Minibinder substitutions against a thioredoxin-dependent peroxiredoxin

A cysteine near the start of a helix marks this site on the target, a thioredoxin-dependent peroxiredoxin. Enzymes of this family use such a cysteine to reduce peroxides. The binder is a 72-residue minibinder that meets the site with two helices. All structures and binding outcomes here are computer predictions, not measurements.

Target sequence: MSTFPGVGDPLPDLPLTAPDGSVVKPSDFAGRKLVVFFYPKDDTPGCTTENKDFSALAEEFAAAGTALLGVSKDPPKKHEKFIAKHGLAAPLASDAEEGGLSDALGIWTEKSMYGRTYMGMERTTYLVGADGRIAQVWNKVKVKDHAAQVLAAAQAL

Starting binder sequence: QGEEGLSEEELEIVEDAVYEIADLADDFAEFISQNSHSLTAEEIAYHVRRLAMEVREILREAEEEIEEAEEQ

The predicted pose of the binder on its target:
Amino acid sequence: MSTFPGVGDPLPDLPLTAPDGSVVKPSDFAGRKLVVFFYPKDDTPGCTTENKDFSALAEEFAAAGTALLGVSKDPPKKHEKFIAKHGLAAPLASDAEEGGLSDALGIWTEKSMYGRTYMGMERTTYLVGADGRIAQVWNKVKVKDHAAQVLAAAQAL
Amino acid sequence: QGEEGLSEEELEIVEDAVYEIADLADDFAEFISQNSHSLTAEEIAYHVRRLAMEVREILREAEEEIEEAEEQ
């Protein structure tokens, strides 16, 4: 059975788009630990809470030598507005192109609601070591206490 | 014993329910966004009513848990 990248594997070095339109890749963070958190959709209640929780700990992550990157399929212009609206400190990047990072990780997947199927983002967080390899994965994340748990893991890495 | 607020256990029950509702709302917003090209206003109204019932069920369950906590 084929598997997607997991602990011990490199995080795929696929391009994302920053709010200003510039390209961001996982390799841009080489030499530093990296937390990449994937969330379903900008400016929804849980995703907003998750983003605010990570932003509130941004200095602690920096002190742990760990960069933050939030990723959704929302276009860069929506990320720009989301950041400005809530004063978010964690950088965001767009994975809007087909065949991008979330597809390669297997977390842009089929969901079902009210008898209809659709593609959606599974809320997932990766802690990536300074060597670019996945150190820990949180699948099907529940937002409560999540950012703090990820910080503790980053500090221990 | 004269307390009018929630206990720590009861507050946790309420907080968990709020997070569950938020998660449901995220899923609903994503669902609408991904299906917007094929949904009519009537269909959206129907799904909003279904969402409301799911929220009410979450809240009903939380209320039962609080009642159980208070009776112990």

Binder helix 1 runs past target K144 and K142, across the stretch from T44 to C47, and on to Y118. Helix 2 lies against target Y114 and R116. Each candidate is compared with the parent sequence, meaning the best design so far, and substitutions are always in the binder.

The first candidate combines E15D and D26P in helix 1. E15 only grazes target K144, whereas D26 hydrogen bonds to target T44 and the backbone of G46 and C47, and forms a salt bridge with R123. The result is a large predicted loss. No reliable bound structure emerges, so new contacts cannot be assigned. Proline removes the carboxylate and tends to kink a helix, making it the likelier cause.

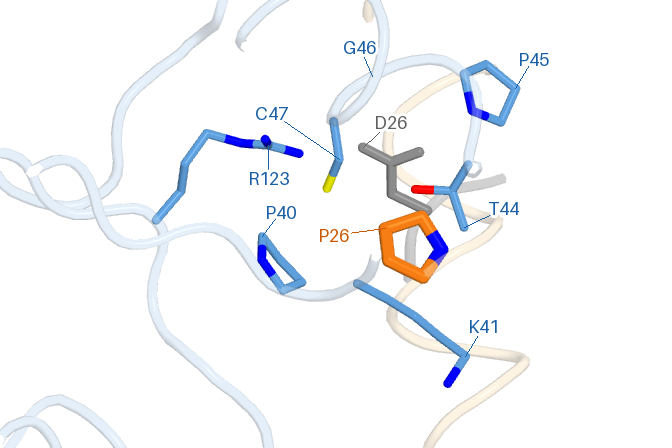
D26P with target T44, G46, C47 and R123, showing the old side chain in gray, the new one in orange and target residues in blue. Only one of the repeated predictions is pictured each time, with dashes for its possible hydrogen bonds; the discussion ignores those that don't recur across predictions.

Y19H and H47K alter both helices. Y19 rests on target V143 and K144, and binder H47 on target Y114. Together they are expected to reduce affinity sharply. Again the model cannot place the binder with confidence. Shrinking one ring and replacing the other with a positive side chain may weaken packing at both ends of the site.

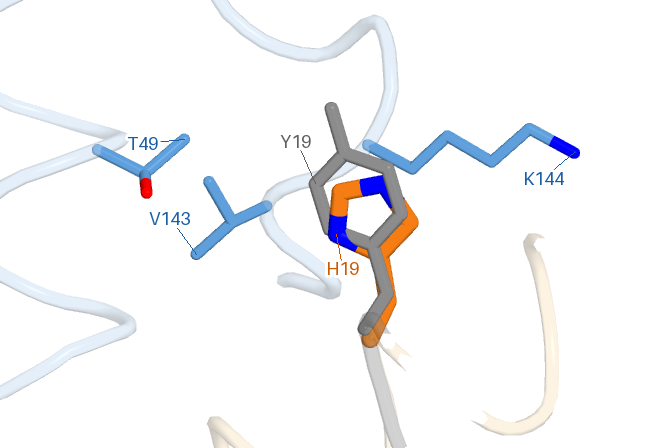
Y19H beside target T49, V143 and K144.

E15Q comes with S38A. E15 lies at the edge of target K144, and S38, in the loop between the helices, hydrogen bonds to target R116. The pair is predicted to be tolerated. Q15 and A38 only brush those same partners, which suggests that neither the charge at 15 nor the hydroxyl at 38 contributes much. The parent sequence stays.

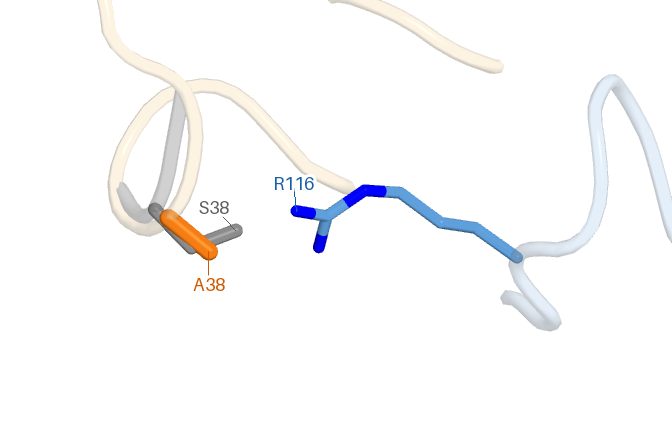
S38A beside target R116.

D27G and E30M fall in the middle of helix 1. D27 lightly contacts target K111, M113 and Y118. E30 forms a salt bridge with target K111, hydrogen bonds to the M121 backbone and lies against Y118 and G120. This candidate is predicted to be severely damaging. M30 packs against target P40, K41, W108 and Y118 without the polar bonds, and binder D23 loses its salt bridge to K142. Glycine may also loosen the helix, so the cost could come from either substitution.

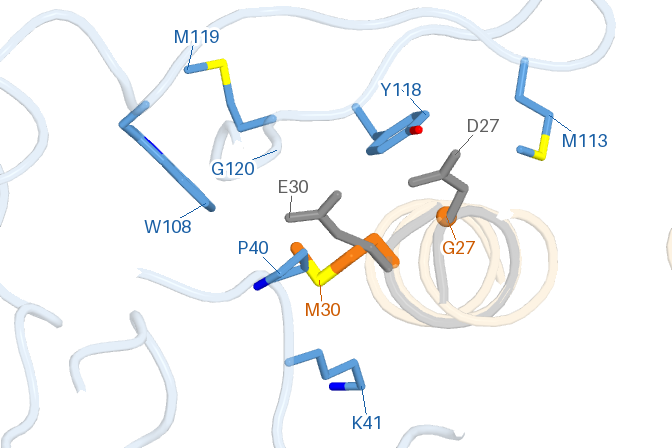
E30M and D27G with target P40, K41, W108, M113 and Y118.

Another candidate pairs A22Q with F31M. A22 sits on target P45, and F31 on target M113, Y114, R116 and Y118. The outcome is a predicted gain. Q22 keeps P45 and reaches far enough to hydrogen bond to target T49. M31 gives up Y114, while binder L24 and D27 settle against target M113. The added bond or the more flexible methionine could be responsible, and both substitutions enter the parent sequence.

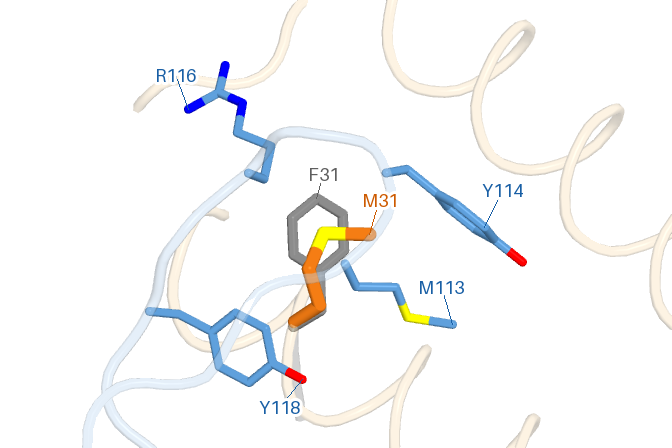
F31M among target M113, Y114, R116 and Y118.

F28L and R50M replace residues that both touch target Y114, with F28 also covering M113. Predicted binding is essentially unchanged. L28 retains only M113, which binder L24 and M31 no longer pack against, and M50 still lies on Y114. Position 50 seems to need no charge to cover the ring. Neither substitution is kept.

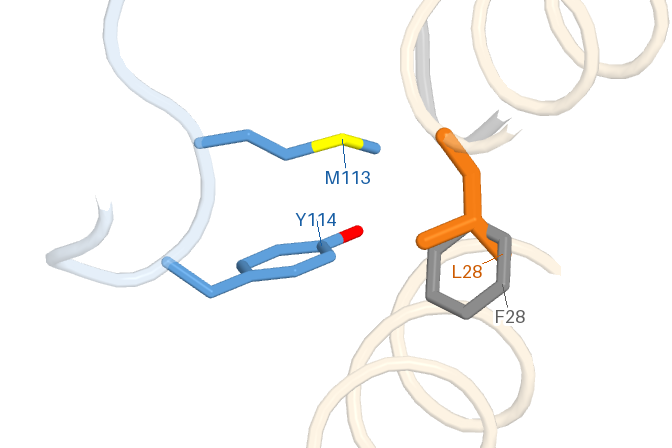
F28L beside target M113 and Y114.

Q22M is combined with S38Y. Q22 touches target P45 and hydrogen bonds to T49, while S38 bonds to target R116. These substitutions are predicted to be tolerated, and the parent sequence stands. M22 spreads over target P45, G46 and T49, and Y38 finds no lasting partner. Broader packing at 22 may make up for the missing hydrogen bond.

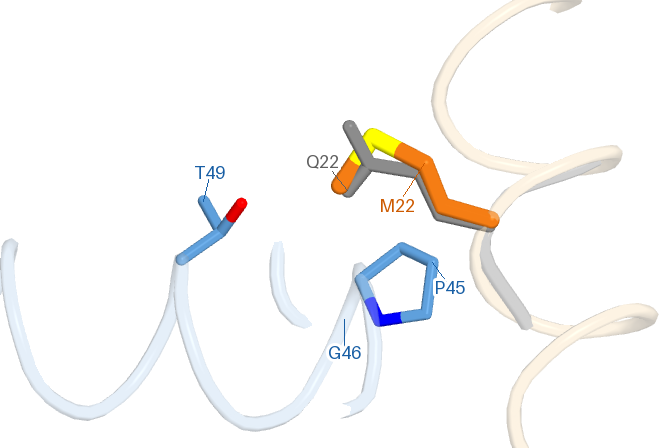
Q22M against target P45, G46 and T49.

D23S and E30V remove two acids, D23 from its salt bridge with target K142 and E30 from its bonds to target K111 and the M121 backbone. The prediction is neutral, so neither is adopted. S23 makes no stable contact, and V30 packs against target K41 and Y118. Binder Q34 gains packing with target M119, and N35 a bond to the T117 backbone. These may compensate, but the contacts do not fully explain the tolerance.

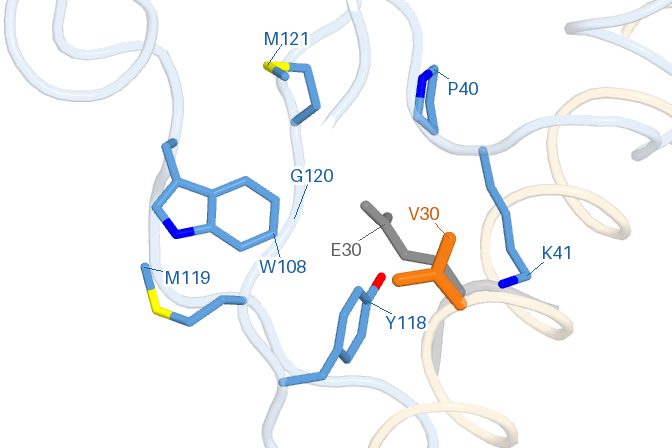
E30V with nearby target residues including K41, Y118 and M121.

In the candidate with E12Q and D26Y, E12 starts out paired with target K144, and D26 with target R123 and the T44 to C47 stretch. A large predicted loss follows. Q12 merely rests on K144. Y26 lies against target P40, K41 and T44 with none of the aspartate's bonds, and neighboring binder contacts to T49 and K142 break. A bulky ring probably cannot replace a small anion that accepts bonds from backbone amides, though E12Q may add to the cost.

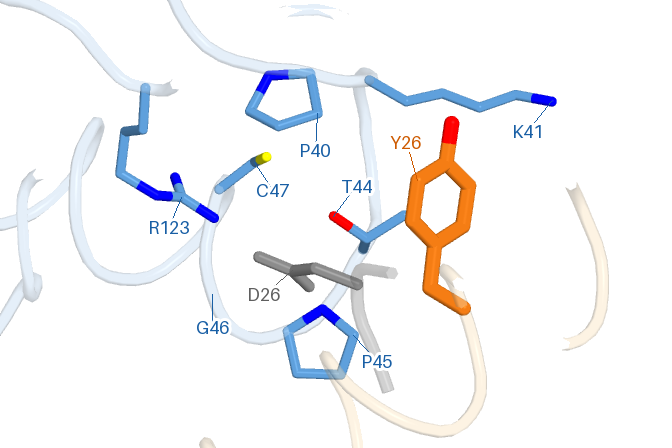
D26Y with target P40, K41, T44, G46, C47 and R123.

E3P changes a loop residue with no regular target contact, and E30A shortens the glutamate that reaches target K111 and M121. They are expected to reduce affinity. P3 stays clear of the target, and A30 retains only Y118. The lost reach at 30 is the likelier cause, although the same compensating contacts appear as with valine, whose extra bulk may matter.

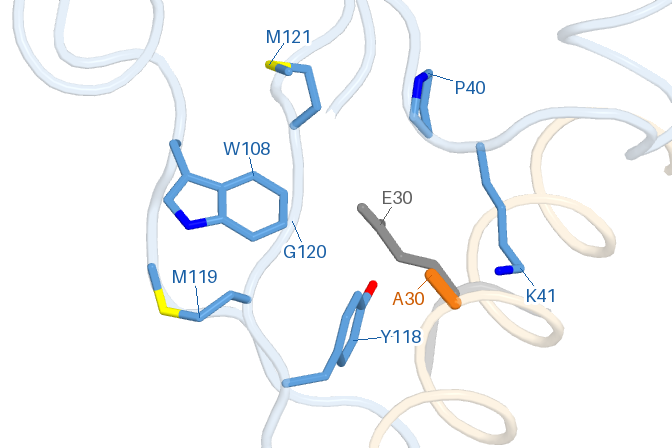
E30A with nearby target residues including K41, Y118 and M121.

D23N and S33I affect two contacts with target lysines, the salt bridge from D23 to K142 and the hydrogen bond from S33 to K41. The combination is predicted to be damaging. N23 only skims target R123, and I33 touches K41 without bonding to it. Since the candidate with S23 also lacks the salt bridge and holds level, suspicion leans toward S33I.

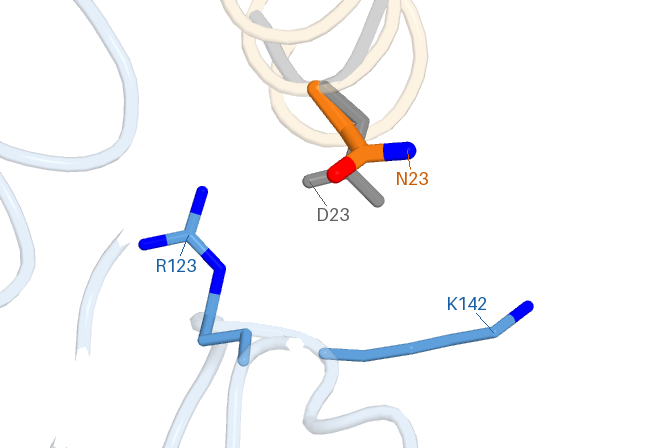
D23N near target R123 and K142.

E12L and E15H both lie near target K144, which forms a salt bridge with E12 and is just within reach of E15. This gives a predicted loss. Neither L12 nor H15 keeps a dependable contact. Removing negative charge beside the lysine plausibly loosens this end of helix 1.

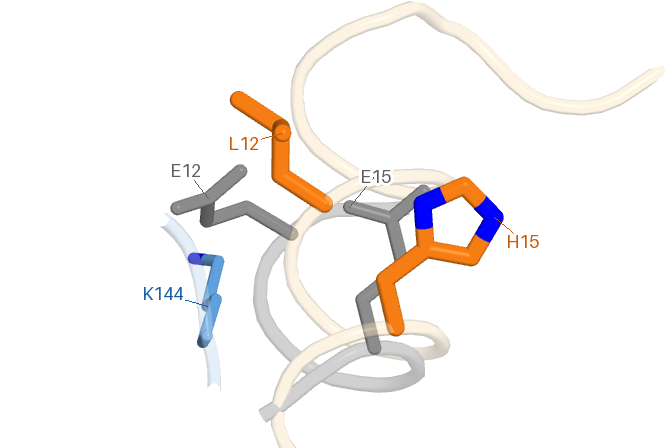
E12L and E15H near target K144.

D23E is paired with H47F. D23 forms the salt bridge to target K142, and binder H47 leans on target Y114. The candidate is predicted to be advantageous. The longer E23 keeps the salt bridge and also packs along K142, while F47 contacts both Y114 and R116. Extra packing at either position could explain the gain, and both pass into the parent sequence.

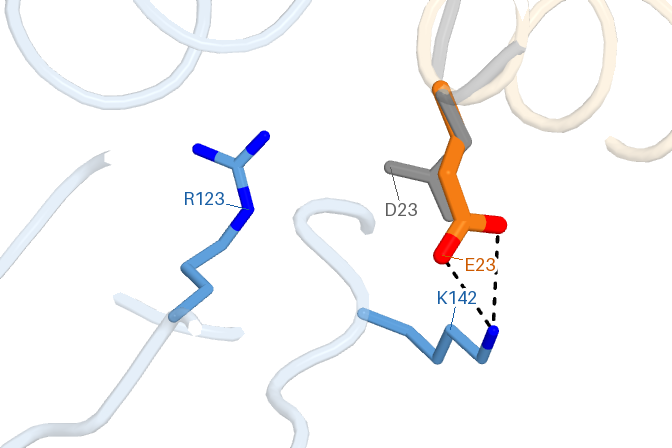
D23E near target R123 and K142.

E12N and E15Q turn two acids into amides, again at the salt bridge and the glancing contact with target K144. Affinity is expected to fall. N12 hydrogen bonds to K144, and Q15 remains peripheral. Because E15Q is tolerated in an earlier candidate, the probable cause is trading the charge pair at 12 for a neutral bond.

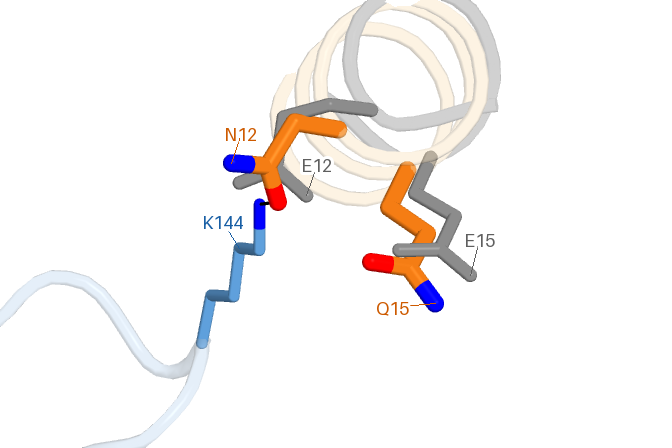
E12N and E15Q near target K144.

E30D and E43D each shorten an acid by one carbon. E30 bonds to target K111 and M121, and E43 in helix 2 pairs with target R116. The model predicts a loss. D43 keeps its salt bridge, but D30 touches only Y118, and binder N35 loses a hydrogen bond to R116. Charge alone appears insufficient at 30 when the side chain cannot reach its partners.

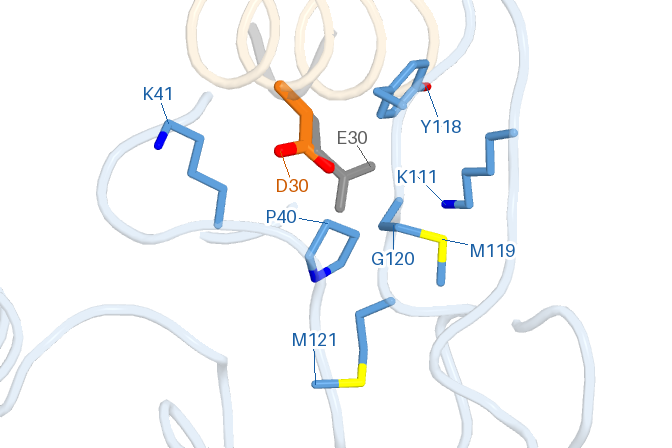
E30D with target K111, Y118, G120 and M121.

Y19H returns, now with A29D. Y19 covers target V143 and K144, and A29 has only faint contact with target K41 and T44. The pair is expected to reduce affinity. H19 keeps K144 but loses V143. D29 makes a salt bridge with K41, while binder S33 stops packing on that lysine. Both candidates with H19 fare poorly, hinting that the larger ring matters, though neither isolates it.

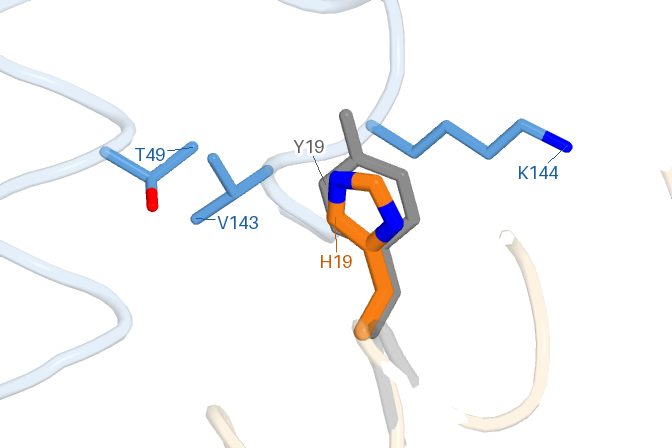
Y19H beside target T49, V143 and K144.

D16S and L51F involve an aspartate that forms a salt bridge with target K144 and a leucine at the fringe of target Y114. They are predicted to be damaging. S16 hardly reaches K144, F51 comes no closer to Y114, and binder E54 stops packing on that ring. The missing charge pair may account for the loss, despite a new salt bridge from binder D27 to target K111.

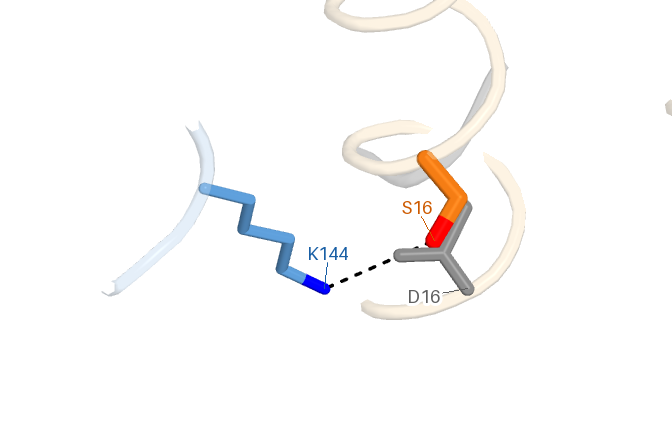
D16S near target K144.

D16E lengthens that same partner of target K144, and E30T replaces the glutamate bound to target K111 and M121. The result is a predicted loss. E16 preserves the salt bridge, whereas T30 holds only Y118, which points to position 30 as the likelier source.

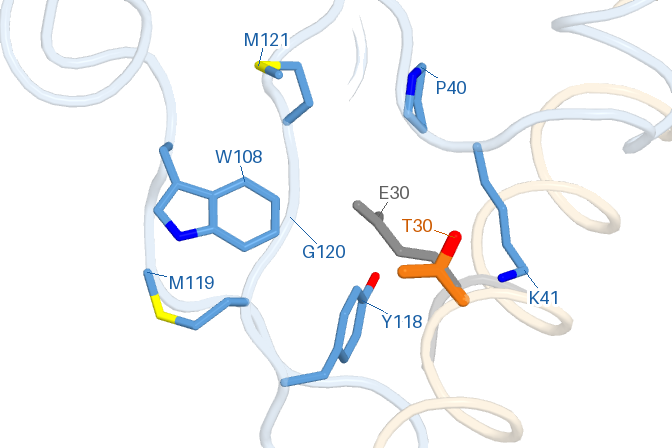
E30T with nearby target residues including K41, Y118 and M121.

The best design overall carries A22Q, D23E, F31M and H47F. It has a confidently modelled interface and is expected to enhance affinity relative to the start.

Final binder sequence: QGEEGLSEEELEIVEDAVYEIQELADDFAEMISQNSHSLTAEEIAYFVRRLAMEVREILREAEEEIEEAEEQ

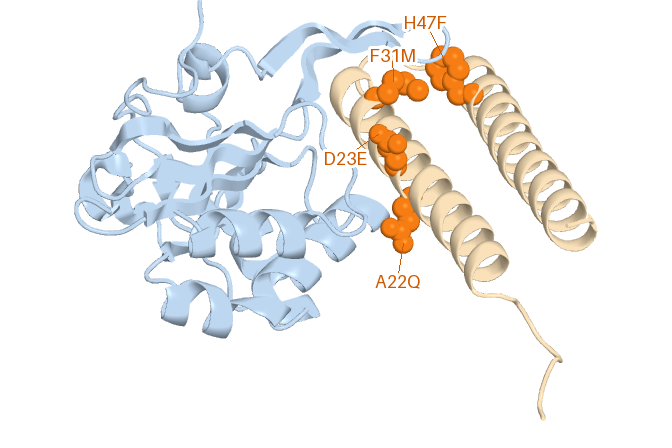
The whole final complex, with the target pale blue, the binder pale orange and side chains that differ from the start as orange spheres.

For this target, the predictions favor a helix with well-placed acids. D26 appears central, bonding to target T44, R123 and the backbone of G46 and C47. E30 has the length to reach target K111 and M121, and only the candidate with valine there holds level. Acids at binder positions 12 and 16 suit target K144, and glutamate at 23 suits K142, although that salt bridge is not always needed.

Around these, the predictions favor packing from Y19 on target V143, glutamine or methionine at 22 over P45 and T49, M31 against M113 and Y118, and F47 against Y114 and R116. Binder positions 15, 28, 38 and 50 look more forgiving. Changes to avoid include proline or a large ring at 26, most replacements at 30, neutral residues at 12 or 16, and probably glycine at 27, histidine at 19 or isoleucine at 33. Because all substitutions come in pairs, these individual preferences remain inferences.